The site on this target, a KfrA N-terminal DNA-binding domain-containing protein from Shewanella, poses a mixed chemical problem: hydrophobic helix surface lies beside positively charged lysines and arginines, and a binder has to accommodate both. The binder here is an antibody Fv. Its structures and binding changes all come from computer predictions, with nothing measured.

Target sequence: MRPIDHVLAAAKGIALKGQKPNVALIKSRVGANVPMPVIVQGIREFNAMSEEEWRGIEDSQPQAISKDKSAGVSLEALSKQVNAMQEYISQLESRISQLETQANKSE

Starting Fv: VH: EVQLLESGGGLVQPGGSLRLSCAASGFSISDVVMSWVRQAPGKGLEWVSAINGETGSTYYADSVKGRFTISRDNSKNTLYLQMNSLRAEDTAVYYCAKQDGLLNALDFWGQGTLVTVSS VL: DIQMTQSPSSLSASVGDRVTITCRASQSIDLSLNWYQQKPGKAPKLLIYAADELQSGVPSRFSGSGSGTDFTLTISSLQPEDFATYYCQQSDDGVSTFGQGTKVEIK

Binder residues carry HC or LC, for heavy or light chain, and are numbered sequentially along each chain. All other residues are the target's. Each design is compared with the parent sequence, the best one so far.

Would you keep or drop a design with HC Glu54 to Asp and LC Leu31 to Thr? HC Glu54 forms a salt bridge with Lys20, and LC Leu31 packs against Ala24, Lys27 and Ser28.

Drop it; predicted binding suffers badly, and no reliable pose emerges. Both side chains get shorter, so lost reach or lost hydrophobic cover could be responsible.

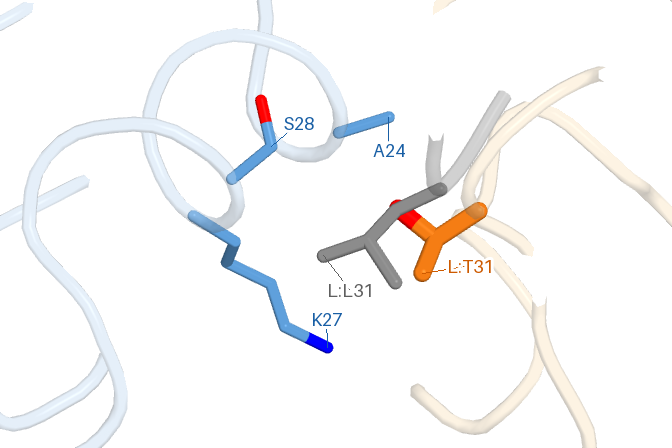
LC Leu31 to Thr beside Ala24, Lys27 and Ser28, with the old side chain gray, the new one orange and target residues blue. Here and below, any dashes link polar atoms that lie close in one sampled model; only those that persist from model to model count as bonds in the text.

Do HC Leu103 to Ile and LC Asp30 to Glu make a stronger binder? HC Leu103 has no lasting target contact, and LC Asp30 only grazes Ser28.

Yes, it is predicted to be stronger, and both edits enter the parent sequence. LC Glu30 packs against Ser28 and forms a salt bridge with Arg29, while HC Ile103 still makes no steady contact. The extra methylene probably brings the acid within reach, though neither edit is tested alone.

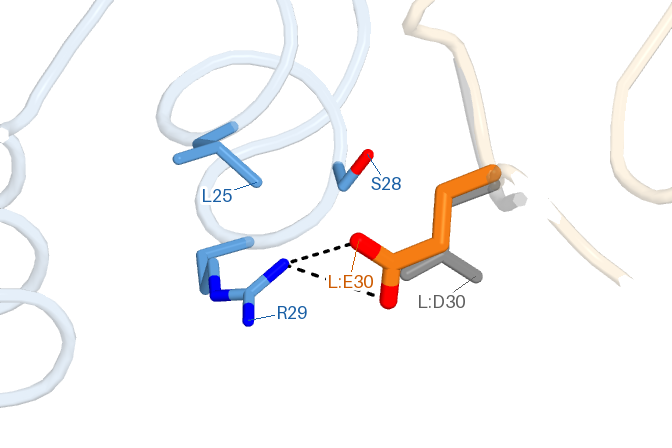
LC Asp30 to Glu beside Leu25, Ser28 and Arg29.

I only have budget for improvements. Does HC Leu102 to Arg with LC Leu31 to Met qualify? HC Leu102 packs against Val23, Val40 and Ile43 and shares a backbone-to-backbone hydrogen bond with Val23. LC Leu31 covers Ala24, Lys27 and Ser28.

It doesn't; computed binding falls steeply, leaving no trustworthy pose. Burying a charge among hydrophobic side chains is a likely cost, and the flexible methionine may add to it.

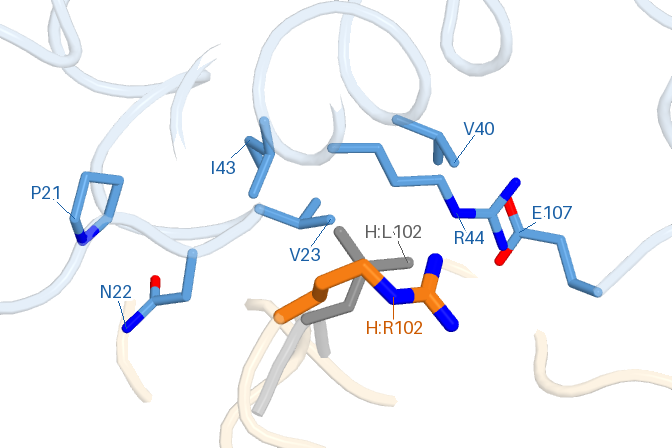
HC Leu102 to Arg, laid onto the parent's pose, near Val23, Val40, Ile43 and Arg44.

Up, down or flat: how do HC Leu102 to Gln and LC Ser32 to Thr affect binding? HC Leu102 sits on the Val23, Val40 and Ile43 patch, while LC Ser32 brushes Ala24 and Leu25.

Down, in the prediction. HC Gln102 keeps the backbone bond and the Ile43 contact, and hydrogen-bonds to the Val40 backbone, but stops packing on either valine. LC Thr32 now packs against Ala24 and Leu25. The gains apparently fail to repay the lost hydrophobic contact.

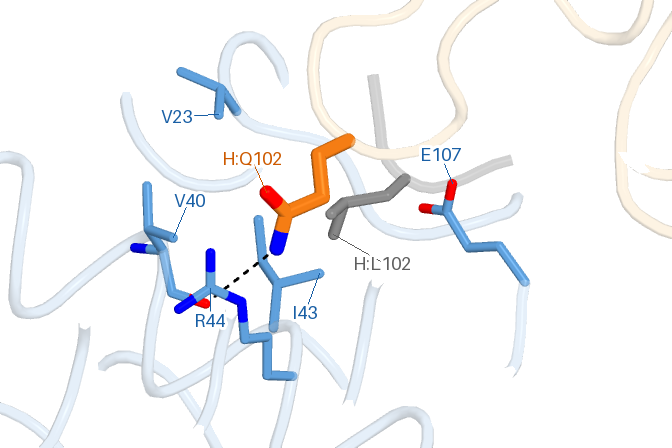
HC Leu102 to Gln near Val23, Val40 and Ile43.

Could you tell me whether LC Ser32 to Glu and LC Asp52 to Glu are likely to hurt the interaction? LC Ser32 lightly touches Ala24 and Leu25, and LC Asp52 pairs with Lys27.

Yes, they are expected to hurt it. LC Glu52 keeps the salt bridge, and LC Glu32 hydrogen-bonds to Asn22 and packs against Ala24 and Leu25. However, HC Leu102 loses its packing on Val23 and Val40, and LC Tyr49 loses Val23. The longer side chains may nudge the binder off that patch.

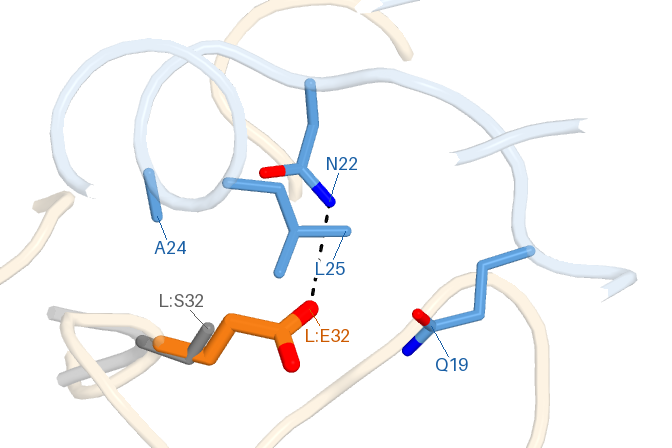
LC Ser32 to Glu beside Asn22, Ala24 and Leu25.

Is LC Leu31 to Tyr with LC Ser32 to Asp one to keep? LC Leu31 rests on Ala24, Lys27 and Ser28, and its neighbour skims Ala24 and Leu25.

Drop it; modelled binding suffers greatly. LC Tyr31 holds the same partners, LC Asp32 only grazes Ala24, and LC Ala50 gains a backbone hydrogen bond to Lys27. The salt bridge from LC Glu30 to Arg29 disappears. That loss and an acid beside nonpolar surface may both count, but the contacts don't fully explain so large a fall.

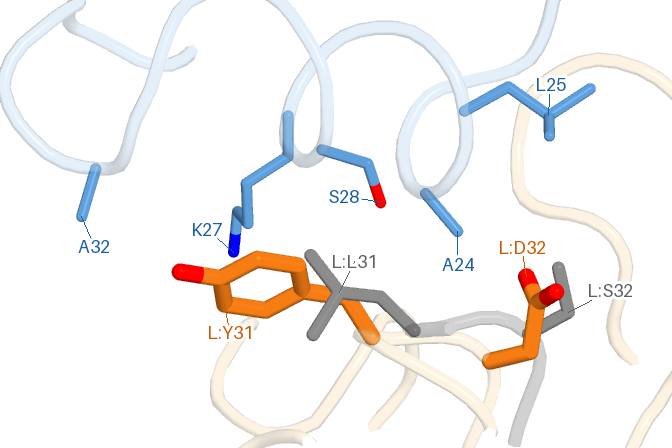
LC Leu31 to Tyr and LC Ser32 to Asp near Ala24, Leu25, Lys27 and Ser28.

Is a design with LC Leu31 to Trp and LC Tyr49 to Phe a stronger binder? LC Leu31 lies against Ala24, Lys27 and Ser28, and LC Tyr49, a framework residue, against Val23.

No, it is predicted to be weaker. LC Trp31 adds Ala32 to the old contacts, and LC Phe49 stays on Val23. Hydrogen bonds appear from LC Glu30 to Ser28 and from LC Ala50 to Lys27, but the Arg29 salt bridge goes, as does the packing of HC Leu102 on Val23. A bulky ring at LC position 31 may unsettle its neighbours.

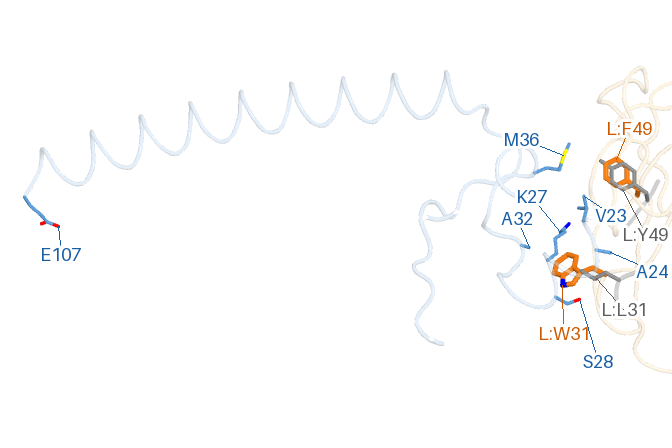
LC Leu31 to Trp and LC Tyr49 to Phe near Val23, Ala24, Lys27, Ser28 and Ala32.

If only gains earn a place, does HC Asn104 to Gln with LC Glu30 to Tyr qualify? HC Asn104 packs against Asn22, while LC Glu30 contacts Ser28 and pairs with Arg29.

It doesn't; predicted binding goes down. HC Gln104 keeps its packing and adds a hydrogen bond to Asn22, but LC Tyr30 hardly reaches Ser28 and has no charge to offer Arg29. The missing salt bridge is the likelier cause.

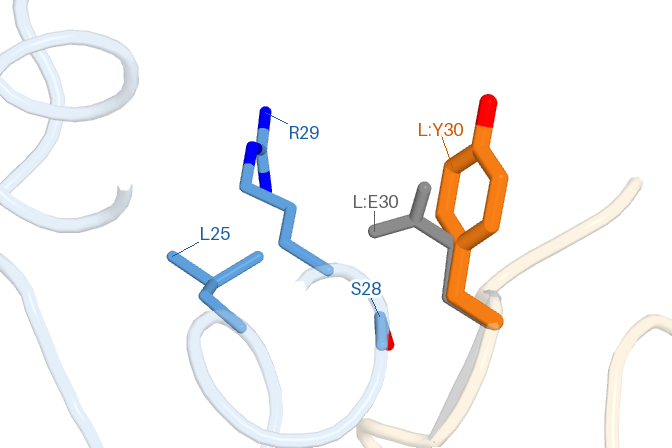
LC Glu30 to Tyr beside Leu25, Ser28 and Arg29.

Does binding go up, down or stay flat with HC Gln99 to Leu and HC Gly101 to Glu? HC Gln99 makes no steady target contact, and HC Gly101 just brushes Pro21 and Asn22.

Up, by the computation, and both edits join the parent sequence. HC Glu101 packs against Lys20 and forms a salt bridge with it, giving that lysine a second acidic partner alongside HC Glu54. This plausibly explains the gain, although HC Leu99, still without steady contact, could help by shaping the loop.

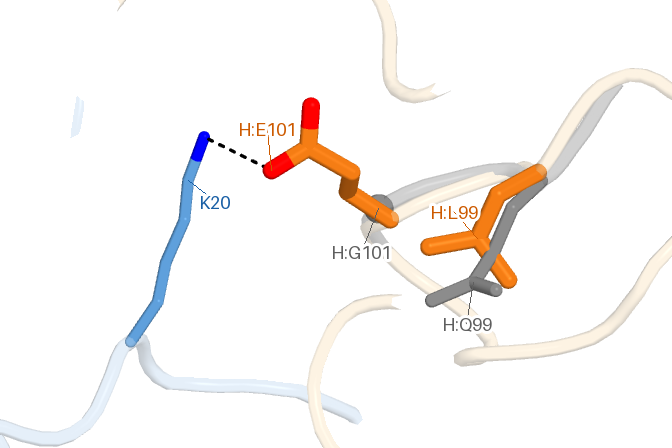
HC Gly101 to Glu and HC Gln99 to Leu, shown with Lys20.

Would HC Glu54 to Trp and HC Leu102 to Asp harm the interaction? HC Glu54 pairs with Lys20, and HC Leu102 covers Val23, Val40 and Ile43.

Yes, the predicted harm is severe. The pose shifts, HC Trp54 finds no lasting contact, and LC Leu31 comes off Ser28. HC Asp102 retains only the backbone bond to Val23. A short, charged side chain seems a poor substitute for leucine on this patch, though the lost salt bridge may contribute.

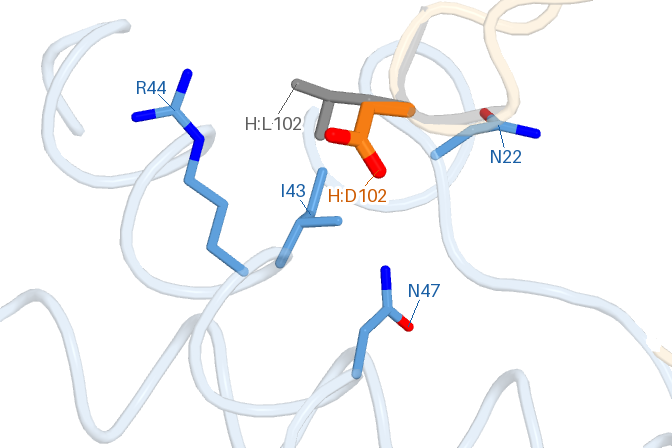
HC Leu102 to Asp, with the old binder laid onto the new pose, near Asn22, Ile43, Arg44 and Asn47.

Would you keep LC Ser32 to His with LC Ala50 to Pro? In the current parent sequence, LC Ser32 grazes Ala24 and LC Ala50 packs against it.

Drop it; expected binding is far poorer, and no convincing pose is found. Proline may distort its loop, or histidine may crowd Ala24, but there are no contacts to settle the matter.

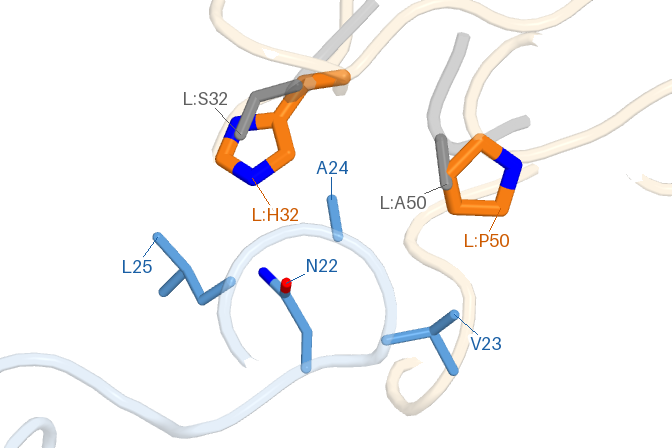
LC Ala50 to Pro and LC Ser32 to His near Asn22, Val23, Ala24 and Leu25.

Do HC Val33 to Ile and HC Glu54 to Arg strengthen binding? HC Val33 has no steady contact, and HC Glu54 is one of two acids on Lys20.

No, this design is predicted to bind about as well, so the parent sequence stays. HC Ile33 gains no contact, and HC Arg54 packs against Lys20 despite their like charges. HC Glu101 may satisfy the lysine well enough to make the reversal tolerable.

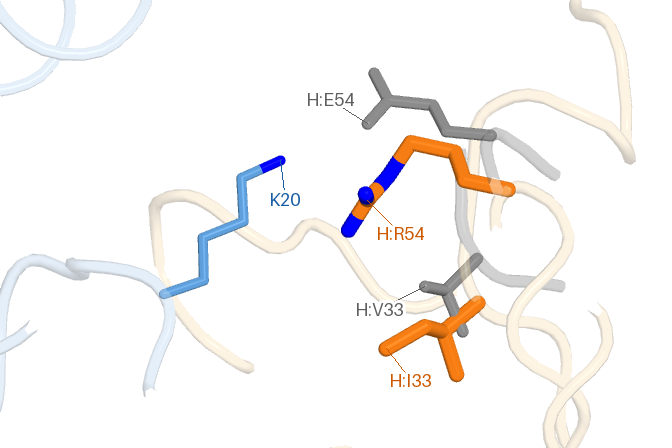
HC Glu54 to Arg and HC Val33 to Ile, shown with Lys20.

My budget covers only better binders, so does HC Val33 to Ile with LC Ser32 to Gln qualify? HC Val33 has no regular target partner, and LC Ser32 only skims Ala24.

It doesn't; modelled binding is flat. HC Ile33 again adds no contact. LC Gln32 hydrogen-bonds to Asn22 and packs against Leu25, while LC Tyr49 loses Val23. Gain and loss may roughly cancel.

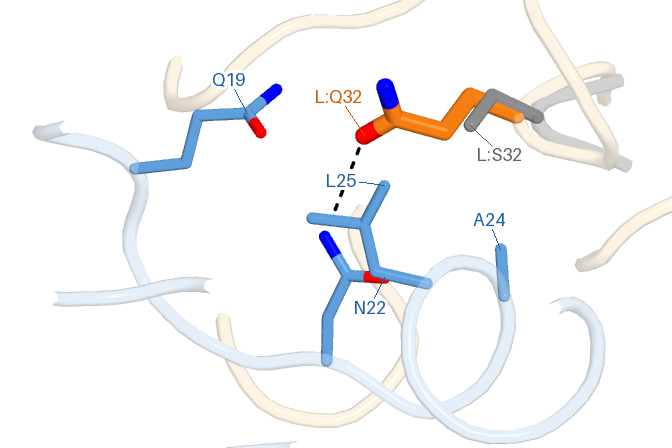
LC Ser32 to Gln beside Asn22, Ala24 and Leu25.

Up, down or flat for HC Glu54 to Arg together with LC Ser32 to Gln? The old residues pair with Lys20 and brush Ala24, respectively.

Flat, as predicted. HC Arg54 sits near the like-charged Lys20, and LC Gln32 again reaches Asn22 and Leu25 as LC Tyr49 leaves Val23. Both edits seem tolerated, with no net benefit.

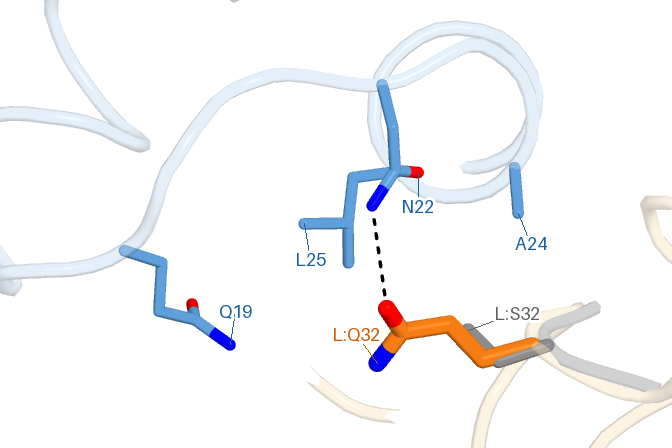
LC Ser32 to Gln near Gln19, Asn22, Ala24 and Leu25.

Could you say whether HC Leu102 to Arg and LC Tyr49 to Gln are likely to hurt? Both old residues pack against Val23, and HC Leu102 also covers Val40 and Ile43.

Yes, the prediction is much worse, with no dependable pose. Two side chains that cover Val23 become strongly polar at once, which probably leaves the hydrophobic patch without a suitable partner.

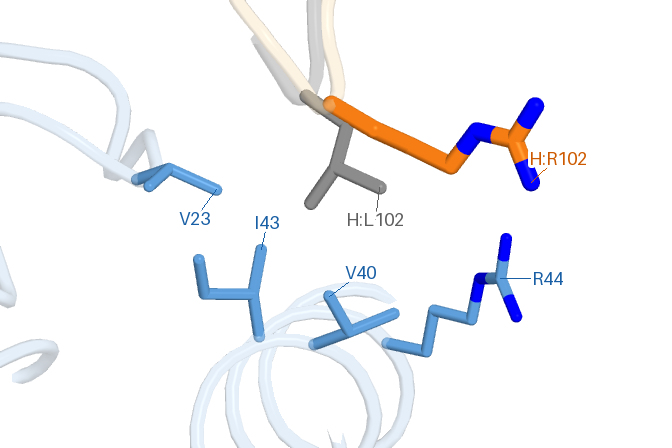
HC Leu102 to Arg, laid onto the parent's pose, beside Val23, Val40, Ile43 and Arg44.

Keep or drop HC Glu54 to Arg with HC Leu106 to Phe? HC Glu54 forms its salt bridge with Lys20, and HC Leu106 has no lasting target contact.

Either way; computed binding hardly shifts, and the parent sequence is retained. HC Arg54 again lies close to Lys20, and HC Phe106 makes no steady contact. The original salt bridge looks dispensable with HC Glu101 present.

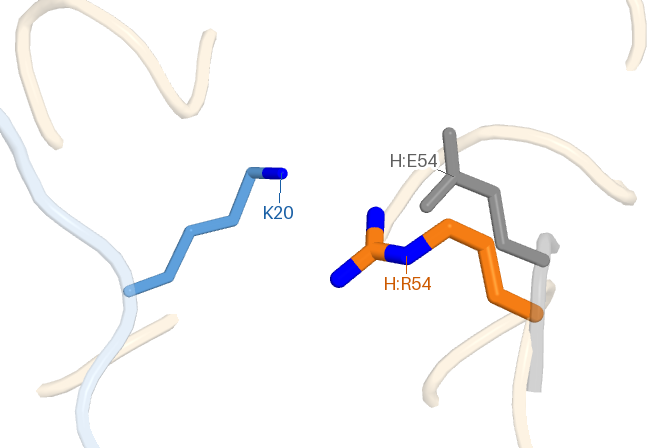
HC Glu54 to Arg beside Lys20.

The best design overall carries HC Gln99 to Leu, HC Gly101 to Glu, HC Leu103 to Ile and LC Asp30 to Glu. It is predicted to bind better than the start, with moderate confidence in the modelled interface.

Final Fv: VH: EVQLLESGGGLVQPGGSLRLSCAASGFSISDVVMSWVRQAPGKGLEWVSAINGETGSTYYADSVKGRFTISRDNSKNTLYLQMNSLRAEDTAVYYCAKLDELINALDFWGQGTLVTVSS VL: DIQMTQSPSSLSASVGDRVTITCRASQSIELSLNWYQQKPGKAPKLLIYAADELQSGVPSRFSGSGSGTDFTLTISSLQPEDFATYYCQQSDDGVSTFGQGTKVEIK

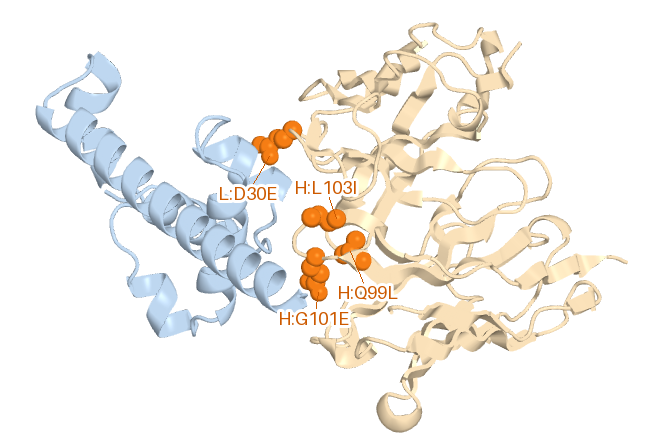
The final complex, with the target pale blue, the binder pale orange and side chains that differ from the start as orange spheres.

The predictions favor a hydrophobic core flanked by acids. HC Leu102 covers Val23, Val40 and Ile43 while bonding to the Val23 backbone, supported by LC Tyr49 on Val23, LC Ala50 and LC Leu31 on Ala24, and HC Asn104 on Asn22. Around them, the favored acids are long enough to reach the target's positive charges: HC Glu101 for Lys20, LC Glu30 for Arg29, and LC Asp52 and LC Glu53 for Lys27. With HC Glu101 in place, HC position 54 tolerates even arginine, and LC position 32 accepts serine or glutamine.

The predictions disfavor polar or charged side chains at HC position 102, every replacement tried for LC Leu31, and giving up the acid at LC position 30, though each of these edits comes paired with another. They also suggest avoiding new hydrogen bonds that come at the expense of hydrophobic packing or the Arg29 salt bridge.